Side-chain changes in a nanobody against a Gulosibacter cupin

The target is a cupin domain-containing protein from Gulosibacter.

Target sequence: MFEHPSVPAIQGTTATTHHKAADLPVPRELVPSEHAPSDGCEAGVTELGEFAGCEYGIWEMSTGVMHDTEAEELFVVLEGSATVEFLEPRSASIEIAPGSVVTFAAGTKTRWTVHSERLRKVYLAP

Starting nanobody, numbered sequentially along the chain: QVQLQESGGGLVQPGGSLRLSCAASGFISYRSALSWVRQAPGEGREWVSGIILFNGEKDYADSVKGRFTIARDNVKNTLYLLMDSLKSDDTAVYYCAKGHYAFWIYVPPNVSSWGQGTQVTVSS

Structure prediction before any mutation:
């Protein structure tokens, strides 16, 4: 029991699934101009499902610069490279690449600069 | 996923009021925005109002400011649109929508879930 508690099945919640996140399409839309300071960059989401009270899915952004205010989120980068600057609260920027694991506190204000043709991440958000 | 069901539409005279409800079943993360979007016959969809879940910020299309109020009951997981001072131009099917990029209240391209809509008809 303690080593392997038989957690009561949460009726109708988690099914066994498999997604090859690198291959799934993520339709993109133009980022609104107030969030994209120069050229229109694009971003999009493919929602995959719910796990443990969180939404999870795939987010993708094209090359470019975008400002955002982040909700609470954990993500893992699958493809691409970017610089994320933390504007509020201020802290050191990070360089992210495949294998990067990042968490955002809700309300963090960021500036993303995607250096690659695209950046793709798997995210988990309450 | 999330299922959204609108109700509360109907026939009303100009100057009248209606309250629309959108019951949500399923999980909605705090990164979401919930919106009301309307479509008049022969027209494209028009964003009406939205609310960002993590901080409660609200916004309204200019055409409805001062007349419409958006509200959410977190306990009942229900979104409301209180419509006052209704005009014939408000006649439309009203949809509840859940979108991504919660801070972009204007989210029709990135809507992940739509309700089936409820008809509002304003006529004398």
């Amino acid at each position: 029991m303690f080593e392997h508690p038989s957690v009561p099945a949460i009726q109708g919640t988690t099914a066994t699934t498999h997604h090859k996140a690198a291959d799934l399409p993520v339709p993109r839309e133009l980022v609104p101009s107030e969030h994209a300071p120069s050229d229109g960059c694009e971003a999009g989401v493919t929602e995959l499902g719910e796990f443990a009270g969180c939404e999870y899915g795939i987010w993708e952004m094209s090359t470019g610069v975008m400002h955002d205010t982040e909700a609470e989120e954990l993500f893992v980068v699958l493809e691409g490279s970017a610089t994320v600057e933390f504007l509020e609260p201020r802290s050191a920027s990070i360089e992210i690449a495949p294998g990067s694991v990042v968490t955002f506190a809700a309300g963090t204000k960021t500036r993303w600069t995607v250096h690659s043709e695209r950046l793709r991440k798997v995210y988990l958000a309450p | 996923q999330v299922q959204l069901q609108e109700s509360g539409g109907g026939l009303v005279q100009p100057g009248g009021s209606l309250r629309l409800s959108c019951a949500a079943s399923g999980f909605i993360s705090y990164r979401s925005a919930l919106s009301w979007v309307r479509q008049a016959p022969g027209e494209g969809r028009e964003w009406v109002s939205g609310i960002i879940l993590f901080n409660g910020e609200k916004d309204y299309a200019d055409s409805v400011k001062g007349r419409f109020t958006i509200a959410r009951d977190n306990v009942k997981n229900t979104l409301y649109l209180l419509m006052d001072s209704l005009k014939s131009d408000d006649t439309a099917v009203y949809y509840c929508a859940k979108g991504h990029y919660a801070f972009w209240i204007y989210v029709p391209p990135n809507v992940s879930s739509w309700g089936q809509g409820t008809q509002v008809t304003v006529s004398s």

All structures and binding effects here are predicted by computation, not measured.

The first step is F103→M in CDR3, which is predicted to bind worse than the starting design, our first incumbent. Phenylalanine rests against target T69, whereas the methionine variant has no reliably modelled position. A flexible chain may be a poor substitute for the flat ring.

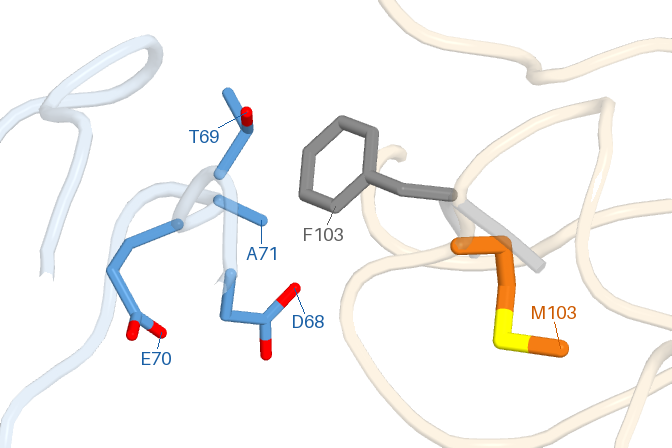
F103→M laid onto the earlier pose, with the old side chain gray, the new one orange, and target D68, T69, E70 and A71 blue. Throughout, dashed lines are the polar contacts of just the one model drawn; the text goes by what most predictions agree on, which may be fewer bonds.

Predicted binding after F27→G in CDR1 is weaker. The ring covers target E50, G53, C54, E55 and P126. Glycine removes that surface and frees the backbone, which may be why no convincing complex emerges.

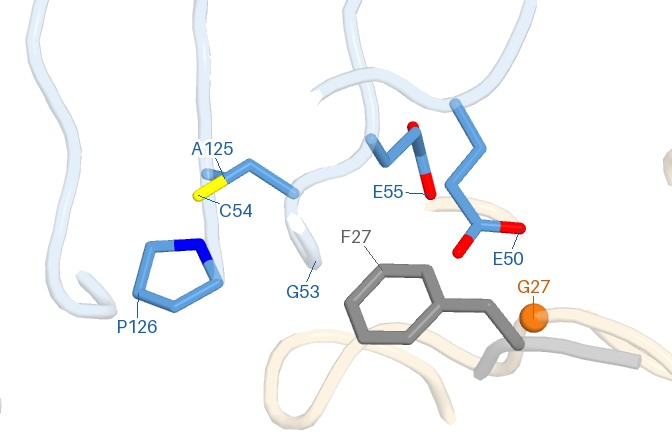
F27→G laid onto the earlier pose, near target E50, G53, C54, E55 and P126.

With Y30→N in CDR1, computed binding strength is higher, and this variant becomes the incumbent. Both residues make the same backbone-to-backbone hydrogen bond with target P126, so the contacts do not explain the gain.

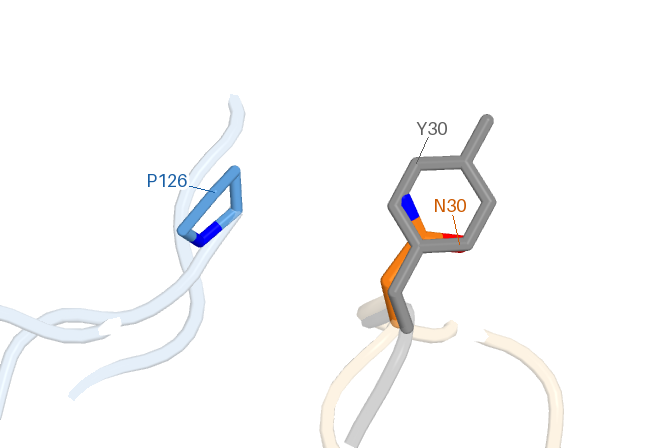
Y30→N beside target P126.

Relative to the incumbent, S29→Y with N30→Y is predicted to bind far worse. Binder S29 hydrogen-bonds to target E55, and the double variant cannot be placed with confidence. The starting design could be, and it differs from this variant only at position 29, suggesting that tyrosine is too bulky there.

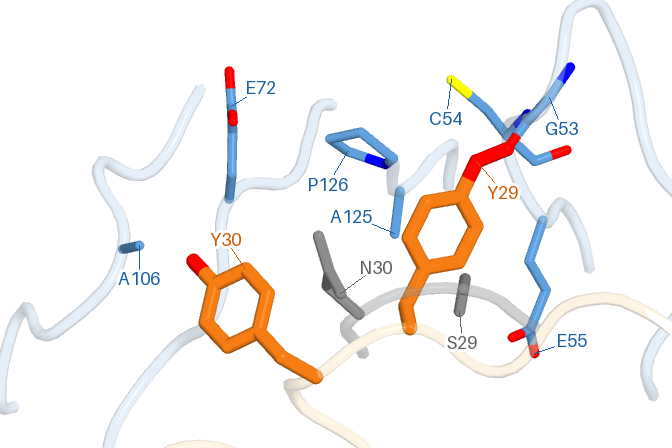
S29→Y and N30→Y near target G53, C54, E55 and P126.

Binding after N30→S is expected to be about the same, so asparagine stays. Serine keeps the backbone bond to target P126 and adds another hydrogen bond to that backbone, while binder N110 gains one to the backbone of target V45. Extra hydrogen bonds need not help, perhaps because they replace bonds to water.

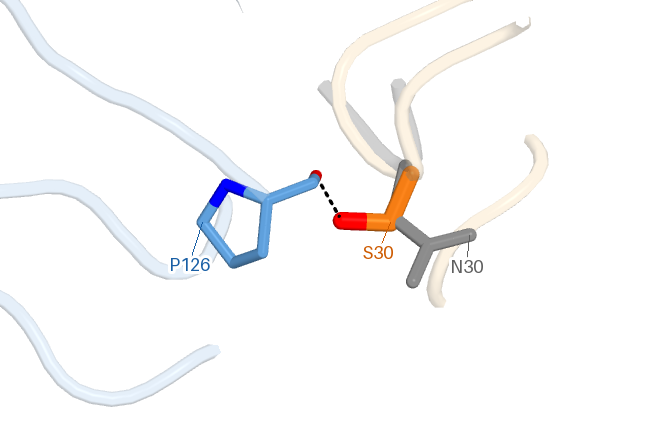
N30→S beside target P126.

Modelled binding strength for F54→V in CDR2 is about level with the incumbent, which is retained. The ring here touches target A71 and A106. Valine keeps only A71, while binder F103 picks up target W59. A smaller hydrophobic group seems sufficient.

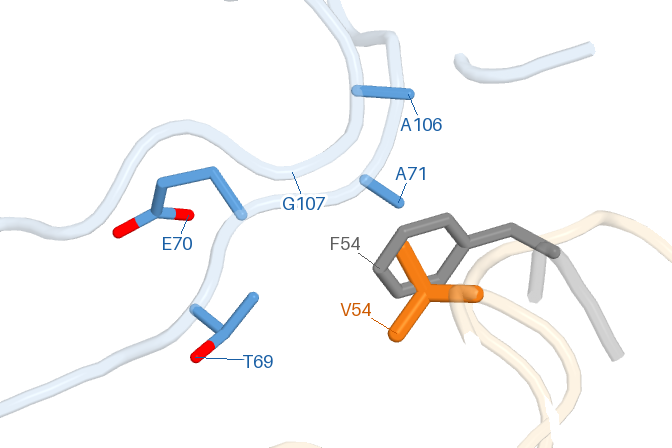
F54→V near target T69, A71 and A106.

Against the incumbent, N30→V is predicted to bind worse. Asparagine's backbone bond to target P126 gives way to an uncertain placement. Since serine is tolerated and tyrosine is less favorable, this position may prefer a small polar side chain.

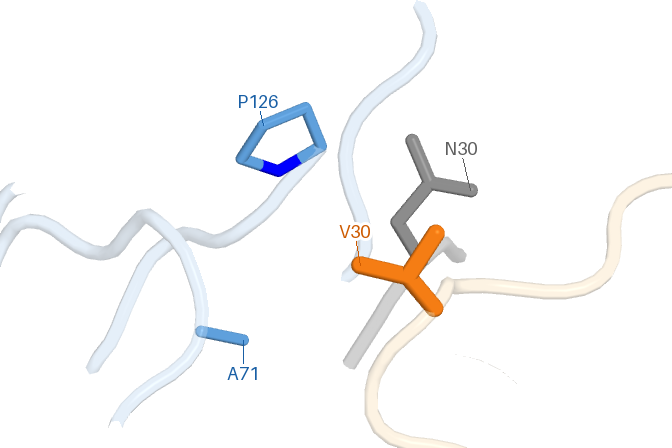
N30→V near target A71 and P126.

Computed binding after W104→G with P109→D, both in CDR3, is about the same, and neither is kept. In this pose the tryptophan only grazes target A43, and glycine only grazes H35, so there may be little to lose. Aspartate lies against target E29, which proline hardly reached, but brings like charges together. Their separate effects are unknown.

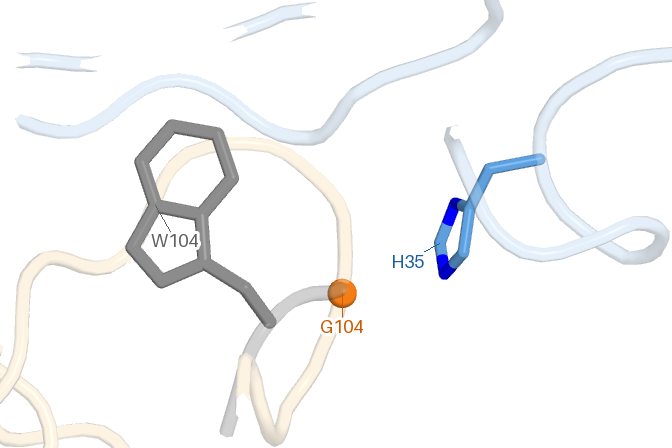
W104→G near target H35, with the old binder laid onto the new pose.

For S112→N in CDR3, predicted binding strength is roughly level with the incumbent, and serine stays. Both small polar side chains hydrogen-bond to target E47, apparently doing the same job.

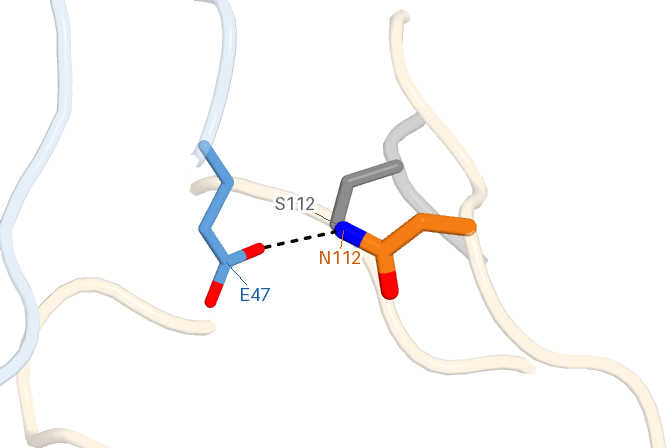
S112→N beside target E47.

Relative to the incumbent, F27→L is expected to bind about equally well, and it is not adopted. Leucine still covers target E50, G53, C54 and E55, and its backbone adds a hydrogen bond to E50. This patch seems to need hydrophobic bulk more than aromaticity.

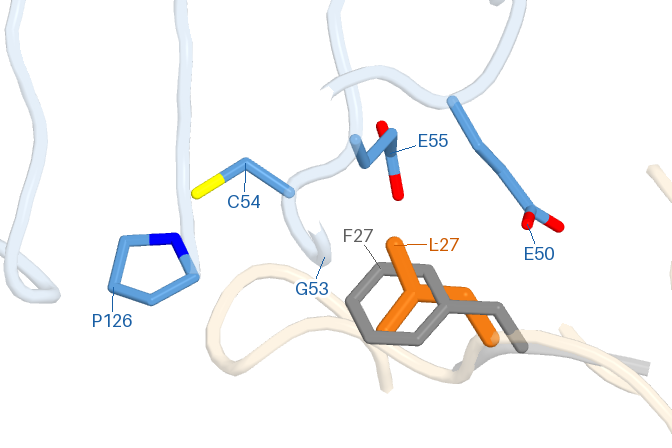
F27→L near target E50, G53, C54, E55 and P126.

Predicted binding after R31→L in CDR1 with P109→N in CDR3 is stronger, and both carry forward. Arginine forms a salt bridge with target E73 and touches A71, Y123 and A125. Leucine gives up the bridge and sits against target E55, Y123 and A125, where the ring and methyl group plausibly suit a nonpolar partner. Binder position 109 only brushes target E29 before and after. The pose also shifts, bringing binder A102 onto target V45 and binder F103 onto target E29 and G44. Neither change can be credited alone.

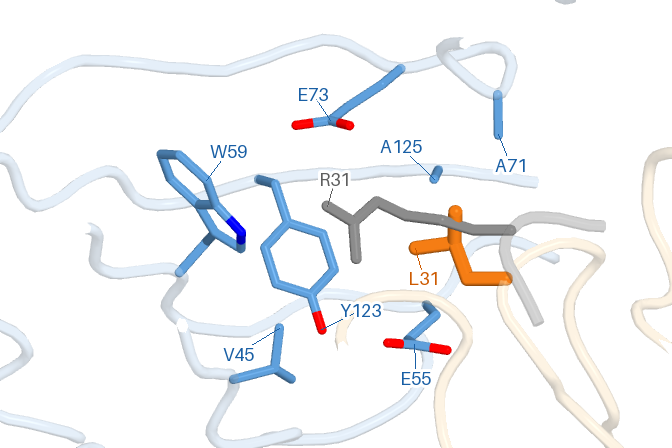
R31→L among target E55, A71, E73, Y123 and A125.

Computed binding strength for F27→V is lower than for this new incumbent. Valine keeps target E50, G53 and C54 and makes a backbone hydrogen bond to E50, but no longer reaches E55. Elsewhere, binder L31, H100 and A102 lose contacts while K98 and S112 gain them. Taken with leucine and glycine, this suggests that position 27 needs enough length to span the patch.

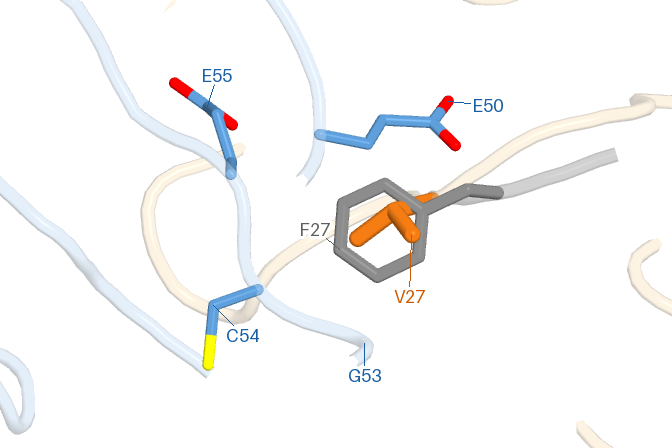
F27→V near target E50, G53, C54 and E55.

Compared with the incumbent, W104→H is predicted to bind worse. Tryptophan now nestles among target V31, P32, H35 and M66 and hydrogen-bonds to H35. Histidine instead lies against target D68 and T69 in a shifted pose. Its smaller, more polar ring probably cannot fill that largely nonpolar site.

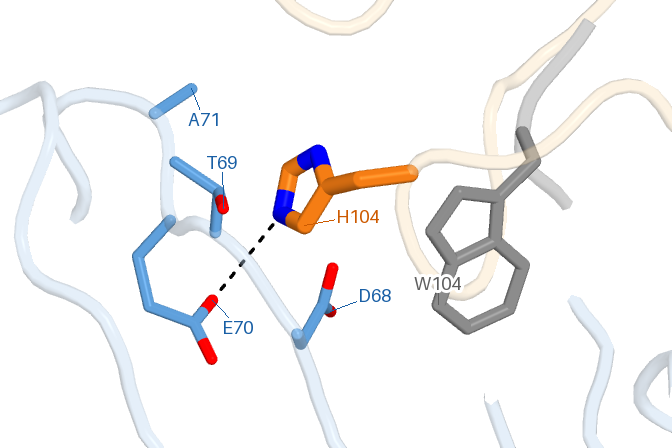
W104→H near target D68, T69, E70 and A71, with the old binder laid onto the new pose.

Modelled binding after F54→S with W104→G is weaker. Binder F54 lies across target T69, E70 and A71, but serine scarcely reaches A71, and glycine leaves the tryptophan site nearly empty. Binder L31, Y101 and A102 lose contacts too. The blame cannot be divided, although removing W104 may cost more now than when it made little contact.

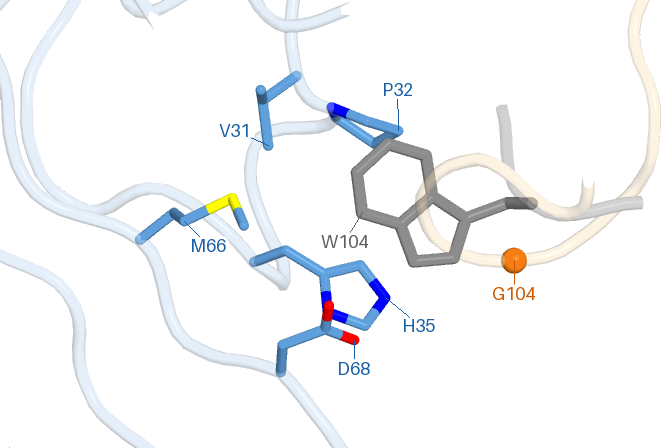
W104→G near target V31, P32, H35, M66 and D68.

For L31→Y with K98→Y, in CDR1 and CDR3, predicted binding strength is far lower than for the incumbent. No dependable arrangement is found for this variant. Tyrosine may crowd leucine's site by target E55, Y123 and A125, and it cannot replace lysine's salt bridge to target E47. Either or both could be responsible.

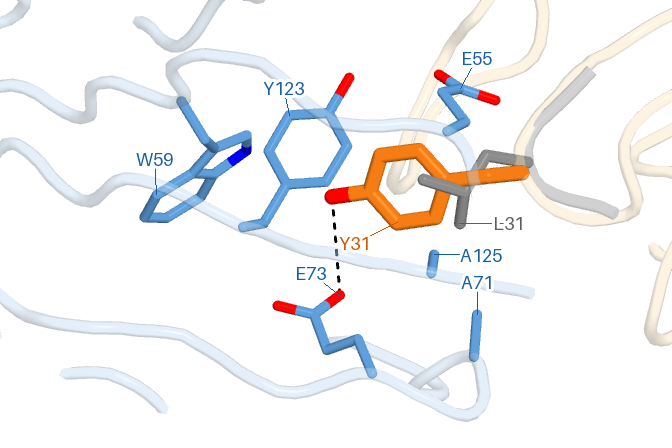
L31→Y among target E55, W59, Y123 and A125.

Relative to the incumbent, Y101→K in CDR3 is predicted to bind far better, and it is kept. Tyrosine hydrogen-bonds to target D68 and the backbone of T69. Lysine preserves the T69 bond and forms a salt bridge with D68, so matching the charge of this acidic stretch is the likely benefit. Binder N109 also settles against target E29 with a backbone hydrogen bond.

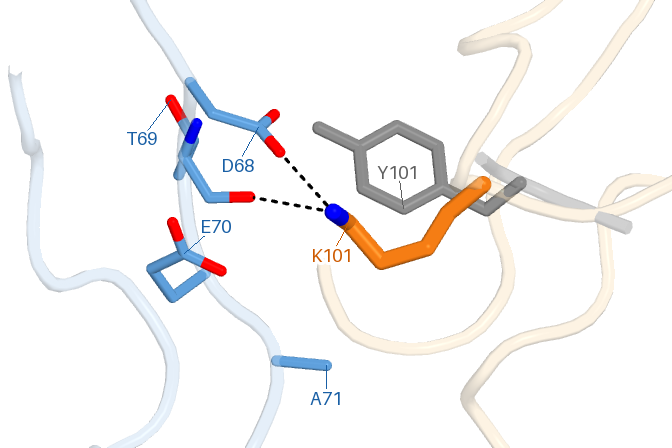
Y101→K near target D68, T69, E70 and A71.

Computed binding after F103→K is far weaker. The ring spans target E29, G44 and V45, while lysine keeps only V45. Binder W104 also loses its hold on target D68, and binder N109 its hydrogen bond to target E29. As with methionine, a flexible chain seems unable to replace the ring, even when it offers positive charge near an acid.

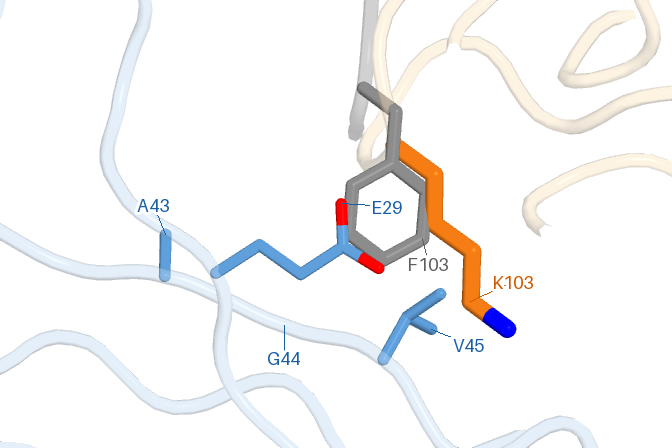
F103→K near target E29, A43, G44 and V45.

The best design overall carries Y30→N, R31→L, Y101→K and P109→N. Its modelled interface is confident, and it is predicted to bind far better than the start.

Final sequence: QVQLQESGGGLVQPGGSLRLSCAASGFISNLSALSWVRQAPGEGREWVSGIILFNGEKDYADSVKGRFTIARDNVKNTLYLLMDSLKSDDTAVYYCAKGHKAFWIYVPNNVSSWGQGTQVTVSS

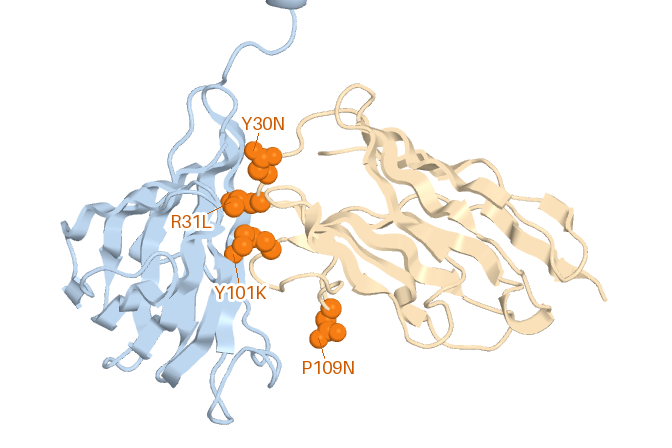
The final complex, with the target pale blue, the binder pale orange and side chains that differ from the start as orange spheres.

Against this target, the predictions favor positive charge where it pairs directly with an acid: binder K101 with target D68, and binder K98 with target E47, though K98 is never changed alone. They also favor hydrophobic bulk, with phenylalanine or leucine at binder position 27 over target G53 to E55, phenylalanine at binder position 103 over target G44 and V45, and tryptophan at binder position 104 among target V31, P32, H35 and M66. Binder L31 fits against target Y123 and A125, although its predicted benefit is seen only together with binder N109.

Small polar residues are favored at binder positions 29 and 30, beside target E55 and P126, while binder position 54 tolerates valine and 112 tolerates asparagine. The predictions argue against shortening position 27 to valine or glycine, putting tyrosine at 29, putting tyrosine or valine at 30, or placing tyrosines at 31 and 98 together. They likewise disfavor shrinking a well-seated W104 or trading the ring at 103 for a flexible chain, even a positively charged one.